User: What surface does this 66-residue minibinder cover on its target, a response regulator receiver domain-containing protein from Rhodobacterales?

Target: MTDKATDLSALSGRRILVVEDEMLLAMELQMILEDEGCVVLGPVPDIPRALALVEGEALDAATLDMNLNGESSLRIAAALQERGIPFLVISGYSNRAATEPPLRDAPHLAKPVVSQTLLRRLAELF

Starting binder: LEELFREAIRVIESESGRKVRKAAHYFRKFLEYMSMKPKGPGAEEEFERNMRQIIAMMQRYLAQPQ

Computed backbone of the complex, before any changes:
């Protein structure tokens, strides 16, 4: 645990992929990250578009909803892990635990998302 | 309906201060995000519902002090 001030300057300029199928949260994540100086890739609501960005863009990190329209985001997590891209999993209260290693072992953040908590958890990935 | 919002956003961005232009930026991103969603029965109703939500979010954003 860092002291009273997590160094959020580590986030400035970072290219962050946002994968989220809930419109309001997707927009909130984009606003929070852009206000901190991040470059946001997406938001995208589904696995095919997320995989295209993971393959086609230089990414520093990602936020990844555990469940996308009822489908596990495991394939995206695996693609991120393969490329060495760290990610933060965002989970709802109804989601139990991911059973598969990339999703299970990544840091998790429960909804509702609080901007300072989100930013601190993302900064800790660097 | 979408095209009308896009035109309004262009006008807002060309004539407004930084905070309002930033809100317009997020409306544009919302339209882009919604274009990725499946079309089908209920899509217009979903778009209208989400539009009301994004408007409320942007109203709260504009009410915040700098």
């Amino acid at each position: 645990m860092t002291d009273k001030a997590t160094d959020l300057s580590a986030l400035s300029g970072r290219r962050i992929l946002v994968v989220e199928d809930e419109m309001l949260l997707a927009m909130e994540l984009q606003m929070i990250l852009e206000d901190e100086g991040c470059v946001v890739l997406g938001p995208v609501p589904d696995i095919p578009r997320a995989l295209a960005l993971v393959e086609g863009e230089a990414l520093d990190a990602a936020t990844l909803d555990m469940n996308l329209n009822g489908e596990s985001s495991l394939r995206i997590a695996a693609a991120l892990q393969e490329r060495g891209i760290p990610f933060l999993v965002i989970s709802g209260y109804s989601n139990r635990a991911a059973t598969e290693p990339p999703l299970r072992d990544a840091p998790h953040l429960a909804k509702p998302v609080v901007s300072q908590t989100l930013l601190r958890r993302l900064a800790e990935l660097f | 309906l979408e095209e009308l919002f896009r035109e309004a956003i262009r006008v807002i961005e060309s004539e407004s201060g930084r905070k309002v232009r930033k809100a317009a930026h997020y409306f544009r991103k919302f339209l882009e995000y919604m274009s990725m969603k499946p079309k089908g029965p209920g899509a217009e109703e979903e778009f209208e519902r989400n539009m009301r939500q994004i408007i409320a979010m942007m109203q709260r954003y504009l009410a915040q002090p700098q």

Reply: Its second and third helices cover a greasy helical stretch of the target, formed by M23, L24, A26, M27 and M31. The target's acidic E34 and D35 lie at one end, and loops carrying D21 and P45 at the other. All structures and effects on binding here are computed, not measured. Each round makes a substitution in the template, the best design so far.

User: Would the I54V variant be a stronger or a weaker candidate for binding?

Reply: Neither; it is predicted to be about equivalent. On the binder's third helix, isoleucine rests against the target's M27, while the shorter valine meets M23 instead. One greasy contact seems to replace another, and the template stays.

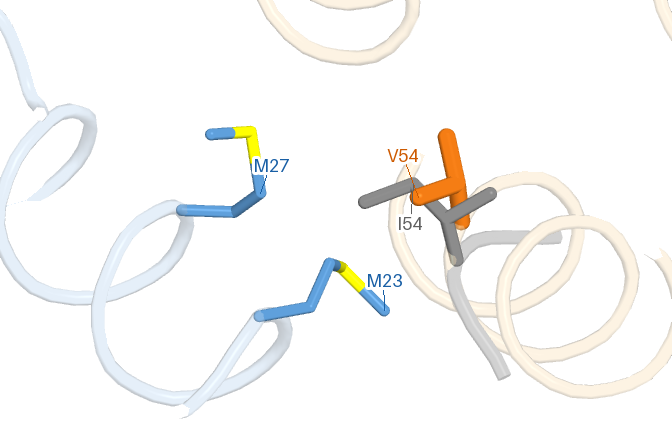
I54V, with the old side chain in gray, the new one in orange, and target M23 and M27 in blue. In every panel, a dashed line is a polar contact in that particular model; only those that persist from model to model count as bonds in the text.

User: Should M36D go into affinity maturation?

Reply: No; it is predicted to undermine binding severely. This second-helix methionine lies against target V44, P45 and R49, and its backbone hydrogen-bonds to R49. Aspartate holds no steady contact, and the binder shifts, losing hydrogen bonds to target E34 and E20. A short, charged group probably cannot cover this patch.

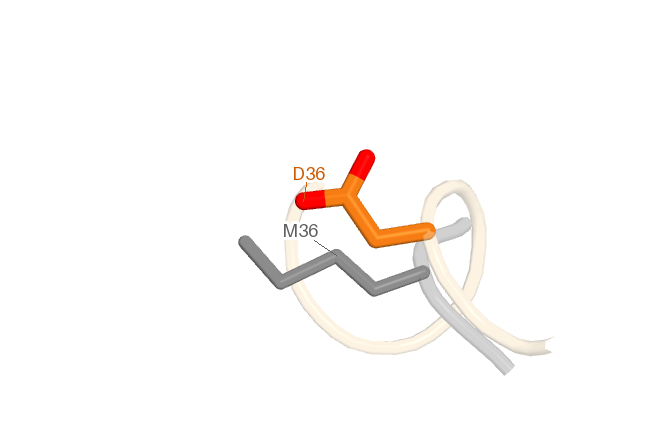
M36D, with the old binder laid onto the new pose.

User: Determine whether binding rises after M57L.

Reply: Yes, predicted binding rises, and M57L joins the template. The third-helix methionine touches target L24, M27 and M31. Leucine keeps L24 and M31, while binder H25 settles against target E34. A less flexible hydrophobic side chain may fit this greasy stretch at a lower cost.

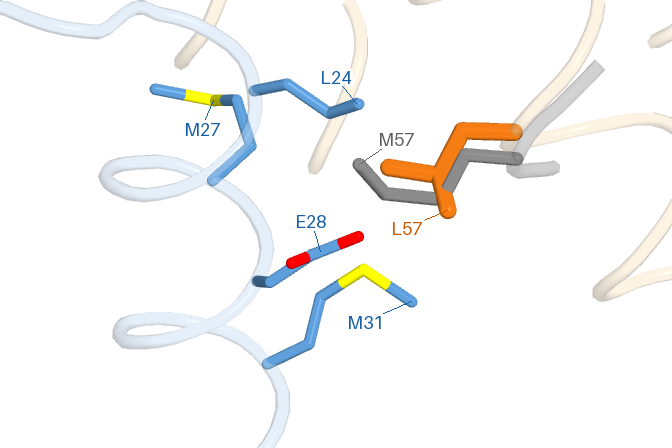
M57L beside target L24, M27, E28 and M31.

User: State how Y33E alters the interaction.

Reply: The modelled interaction is greatly diminished. From the second helix, tyrosine nestles among target M23, A26, M27, P43 and P45 and hydrogen-bonds to the backbone of E20 and D21. With glutamate, the binder cannot be placed reliably. Losing the ring and bringing negative charge near acidic residues probably both hurt.

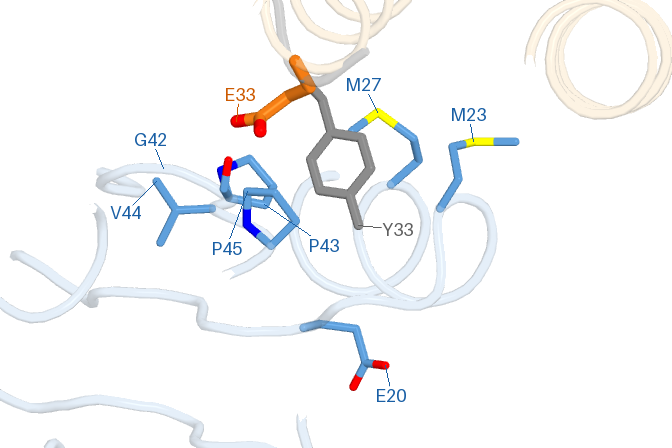
Y33E laid onto the earlier pose, with target E20, M23, M27 and G42 through P45.

User: Is S16P expected to be affinity-enhancing or affinity-reducing?

Reply: It is expected to be neither. Position 16 sits in a binder loop, where neither serine nor proline steadily touches the target. Binder M58 gains a contact with target M31 to no evident benefit, so serine stays.

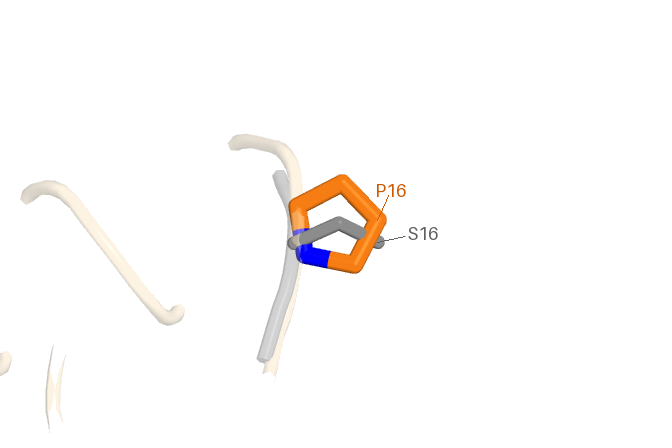
A close view of S16P on the binder.

User: Characterise the binding outcome of M36A.

Reply: Predicted binding is badly impaired. Alanine still touches target P45 and R49, but loses methionine's contact with V44 and the backbone hydrogen bond to R49. Taken with M36D, this suggests that the position needs hydrophobic reach, and that simply avoiding charge is not enough.

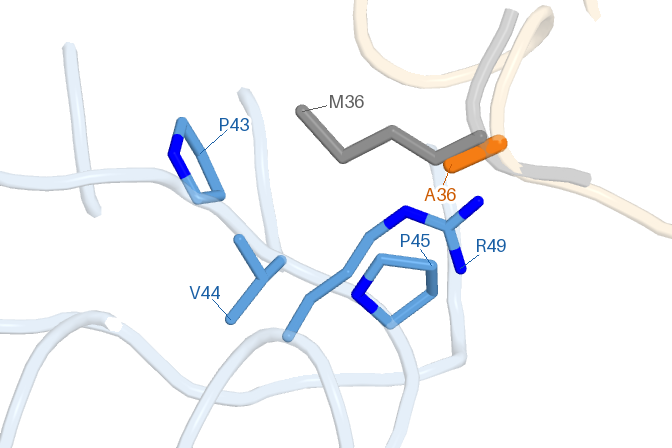
M36A beside target P43, V44, P45 and R49.

User: Would K37W make a stronger or a weaker candidate?

Reply: Much weaker, the prediction suggests. In the loop after the binder's second helix, lysine hydrogen-bonds to the backbone of target D21 and leans on P45. Tryptophan gives up both interactions to lie against target D21 and M23. Its bulky double ring may be awkward here.

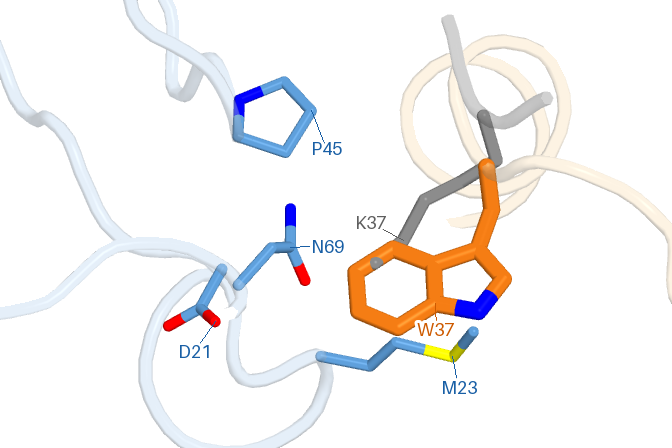
K37W with target D21, M23, P45 and N69.

User: Should M58L go into affinity maturation?

Reply: Yes; it is predicted to boost binding, and it joins M57L in the template. This third-helix methionine has no steady target contact, and leucine only grazes target M31. Binder Y26 even loses its hydrogen bond to target E34, so the contacts do not explain the gain.

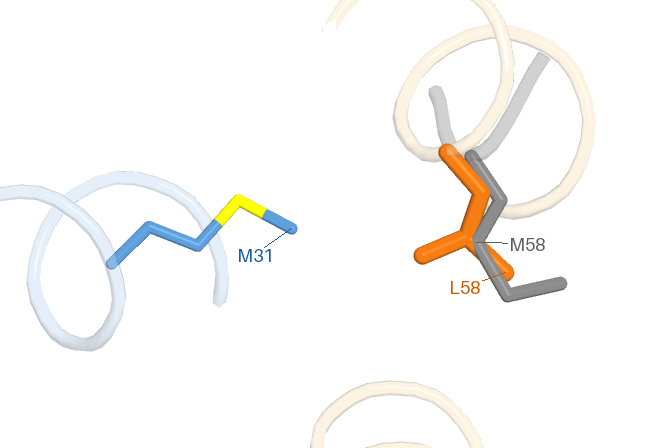
M58L near target M31.

User: Determine whether binding rises after K37F.

Reply: No, predicted binding stays about flat, and lysine remains. Phenylalanine loses the hydrogen bond to target D21 but keeps the P45 contact, while binder Q53 meets target M23. That bond therefore looks dispensable, and tryptophan's trouble more likely comes from its size or placement.

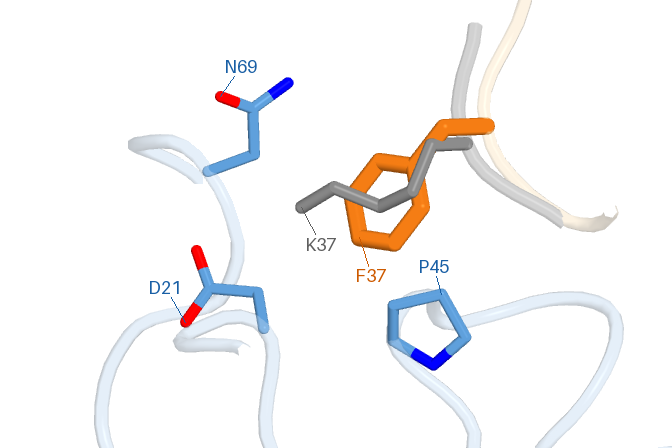
K37F with target D21, P45 and N69.

User: State how I54F alters the interaction.

Reply: The modelled interaction is enhanced, and I54F is carried forward. Isoleucine reaches target M27 and valine reaches M23, but phenylalanine spans both. Aromatic rings sit well against methionine, which may explain the gain. Binder Y26 also closes onto target Q30 and E34, recovering its hydrogen bond to E34.

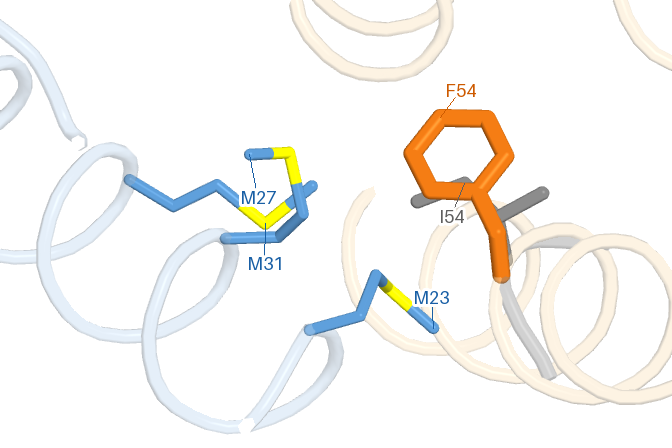
I54F beside target M23, M27 and M31.

User: Is L58S expected to enhance or reduce affinity?

Reply: It is expected to reduce it. Serine, like leucine, only brushes target M31, but binder Y26 loses its hold on target Q30 and E34. A new hydrogen bond from binder K29 to the backbone of target G42 does not make up the difference. Leucine may help indirectly, since it favors a helix more than serine does.

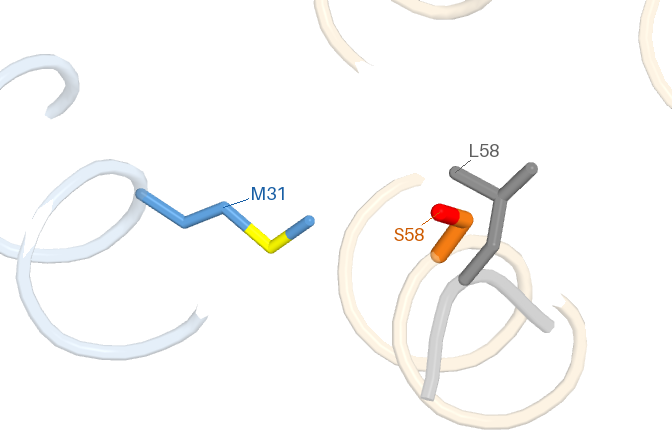
L58S near target M31.

User: Characterise the binding outcome of Y26E.

Reply: Computed binding is severely impaired. This second-helix tyrosine lies across target Q30, M31 and E34 and hydrogen-bonds to E34. The glutamate variant has no dependable placement on the target. It probably suffers from losing the cover over target M31 and from repulsion by E34 and D35.

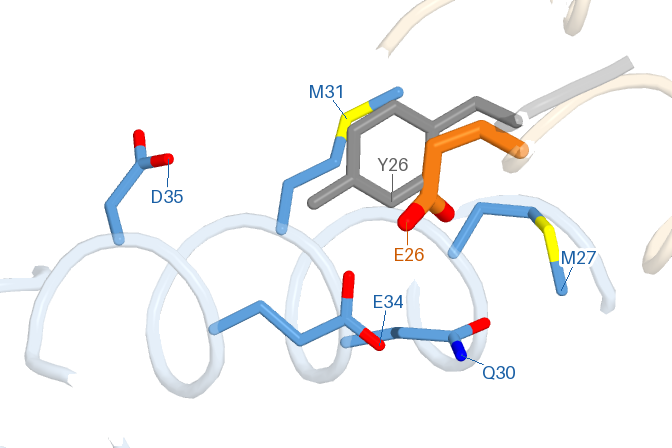
Y26E laid onto the earlier pose, with target M27, Q30, M31, E34 and D35.

User: Would the V20R variant be a stronger or a weaker candidate?

Reply: Stronger, by prediction, so V20R enters the template. Neither valine nor arginine steadily touches the target from this second-helix position, so the contacts offer no explanation. Added positive charge might suit the acidic target at a distance, but that is conjecture.

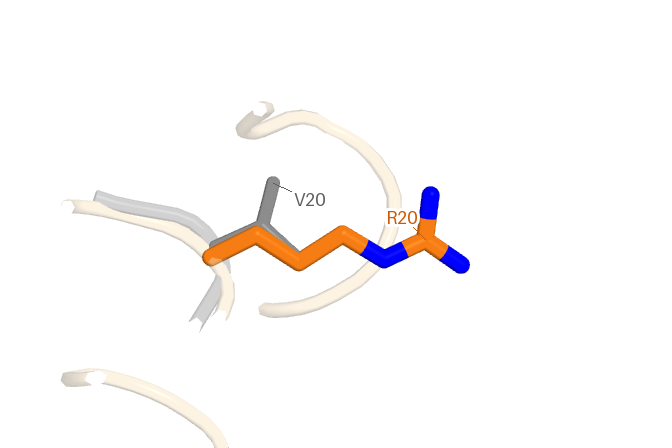
A close view of V20R on the binder.

User: Should L57P go into affinity maturation?

Reply: No; it is predicted to undermine binding. In the current template, leucine touches target L24, E28 and M31, whereas proline keeps only L24. Proline also lacks the backbone hydrogen that holds a helical turn together, so it may distort the third helix.

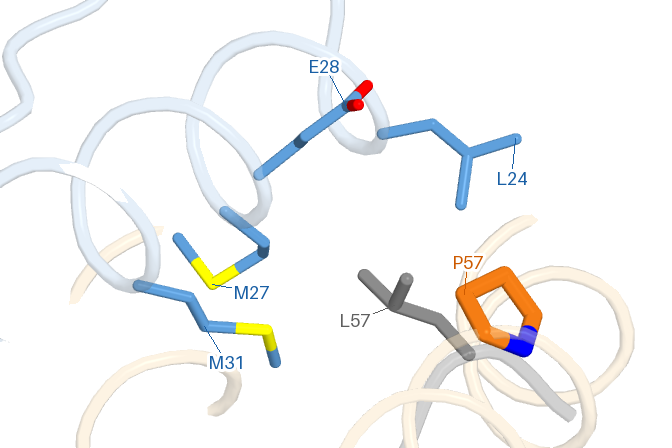
L57P beside target L24, M27, E28 and M31.

User: Determine whether binding rises after K37R.

Reply: No, computed binding stays roughly level. Arginine preserves the positive charge and the hydrogen bond to the backbone of target D21, but leaves P45. Binder M34 also slips off target M23. These losses seem tolerable, and the template keeps lysine.

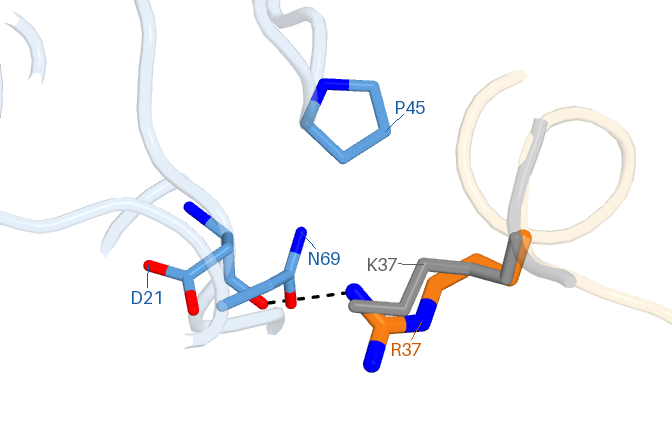
K37R with target D21, P45 and N69.

User: State how Q53E alters the interaction.

Reply: It leaves the modelled interaction essentially unaltered. The third-helix glutamine rests on target L24, while glutamate just skims M23 and L24. The position is probably peripheral enough for the charge to remain in water. Glutamine stays.

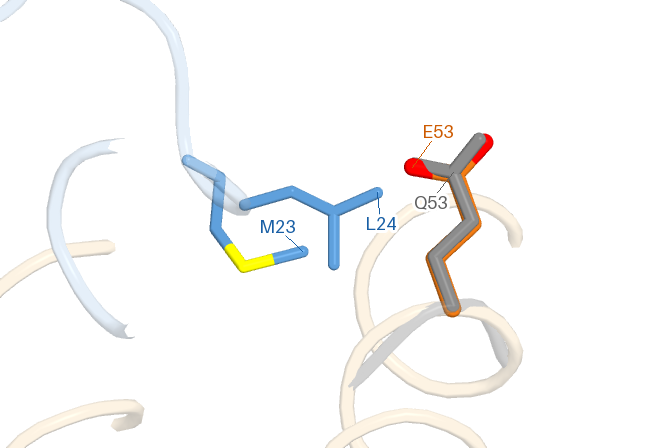
Q53E near target M23 and L24.

User: Is Y26L expected to be affinity-enhancing or affinity-reducing?

Reply: Neither is expected, so tyrosine stays. Leucine keeps the contact with target M31 and gives up Q30 and E34, while binder K29 gains a hydrogen bond to the backbone of target G42. Set beside Y26E, this suggests that a hydrophobic surface against M31 matters more than tyrosine's hydrogen bond.

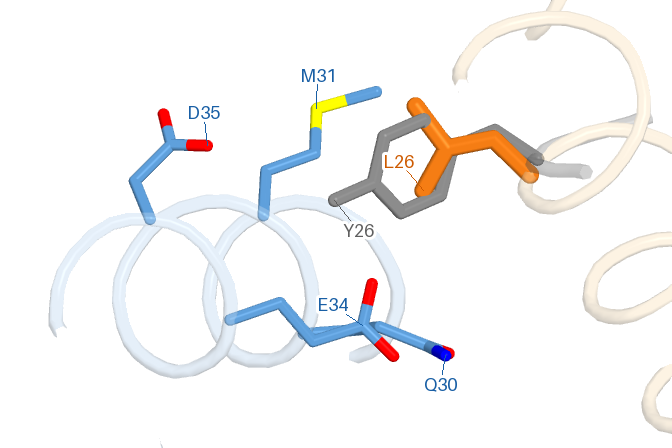
Y26L beside target Q30, M31, E34 and D35.

User: Characterise the binding outcome of K37L.

Reply: Predicted binding is about unchanged, and the template stands. Leucine stays against target P45 without lysine's hydrogen bond to D21, and binder M34 loses touch with target M23. As with phenylalanine, the position seems to manage without a positive charge.

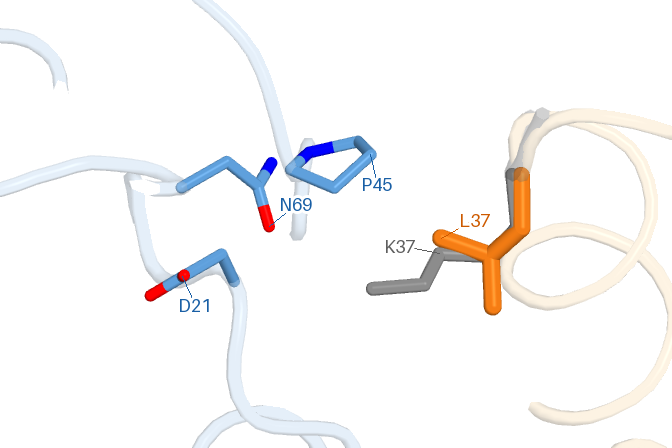
K37L with target D21, P45 and N69.

User: Would Y33K make a stronger or a weaker candidate?

Reply: Far weaker, as modelled. Of tyrosine's target partners, lysine retains only M23, and the backbone hydrogen bonds to E20 and D21 vanish. Binder H25 also lets go of target E34. Since both charges fare badly here, the missing tyrosine is the likely common cause.

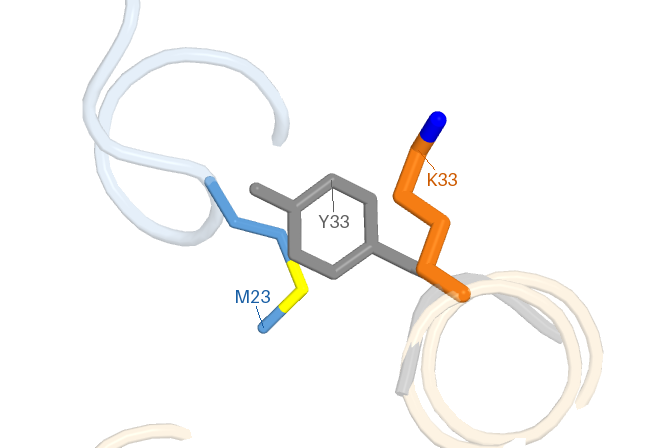
Y33K with target M23, the old binder laid onto the new pose.

User: Which design is best overall?

Reply: The template carrying V20R+I54F+M57L+M58L. It is predicted to bind far better than the start, and its interface is modelled with confidence.

Its sequence: LEELFREAIRVIESESGRKRRKAAHYFRKFLEYMSMKPKGPGAEEEFERNMRQFIALLQRYLAQPQ

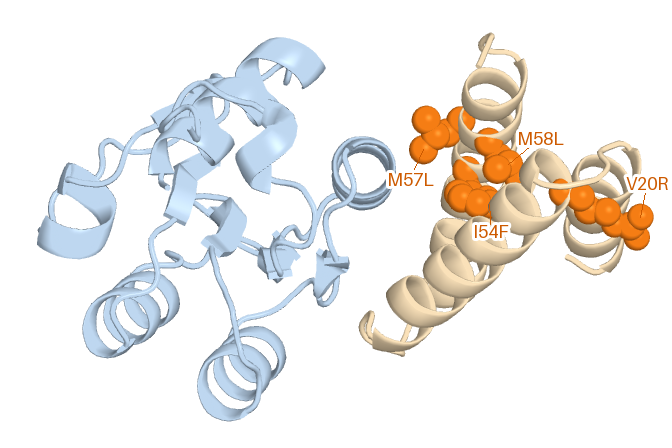
The final complex, with the target in pale blue, the binder in pale orange and the side chains of V20R+I54F+M57L+M58L as orange spheres.

User: What does this target want from a binder?

Reply: The predictions favor hydrophobic anchors on the binder's second helix. Y33 fills the site between the target's helix and loops while bonding to their backbone, and M36 supplies a long side chain against target V44, P45 and R49. Binder position 26 covers target M31 with either tyrosine or leucine. At the rim, binder K22 and H25 pair with target D35 and E34, though no round tests them.

On the third helix, they favor phenylalanine at 54, spanning target M23 and M27, and leucine at 57, against L24 and M31. Binder L58 and R20 also improve predicted binding, for reasons the contacts leave unclear. Binder position 37 accepts lysine, arginine, leucine or phenylalanine, and 16 and 53 tolerate the substitutions tried.

The predictions argue against either charge at binder position 33, short side chains at 36, glutamate at 26 and tryptophan at 37, and, less severely, against proline at 57 and serine at 58.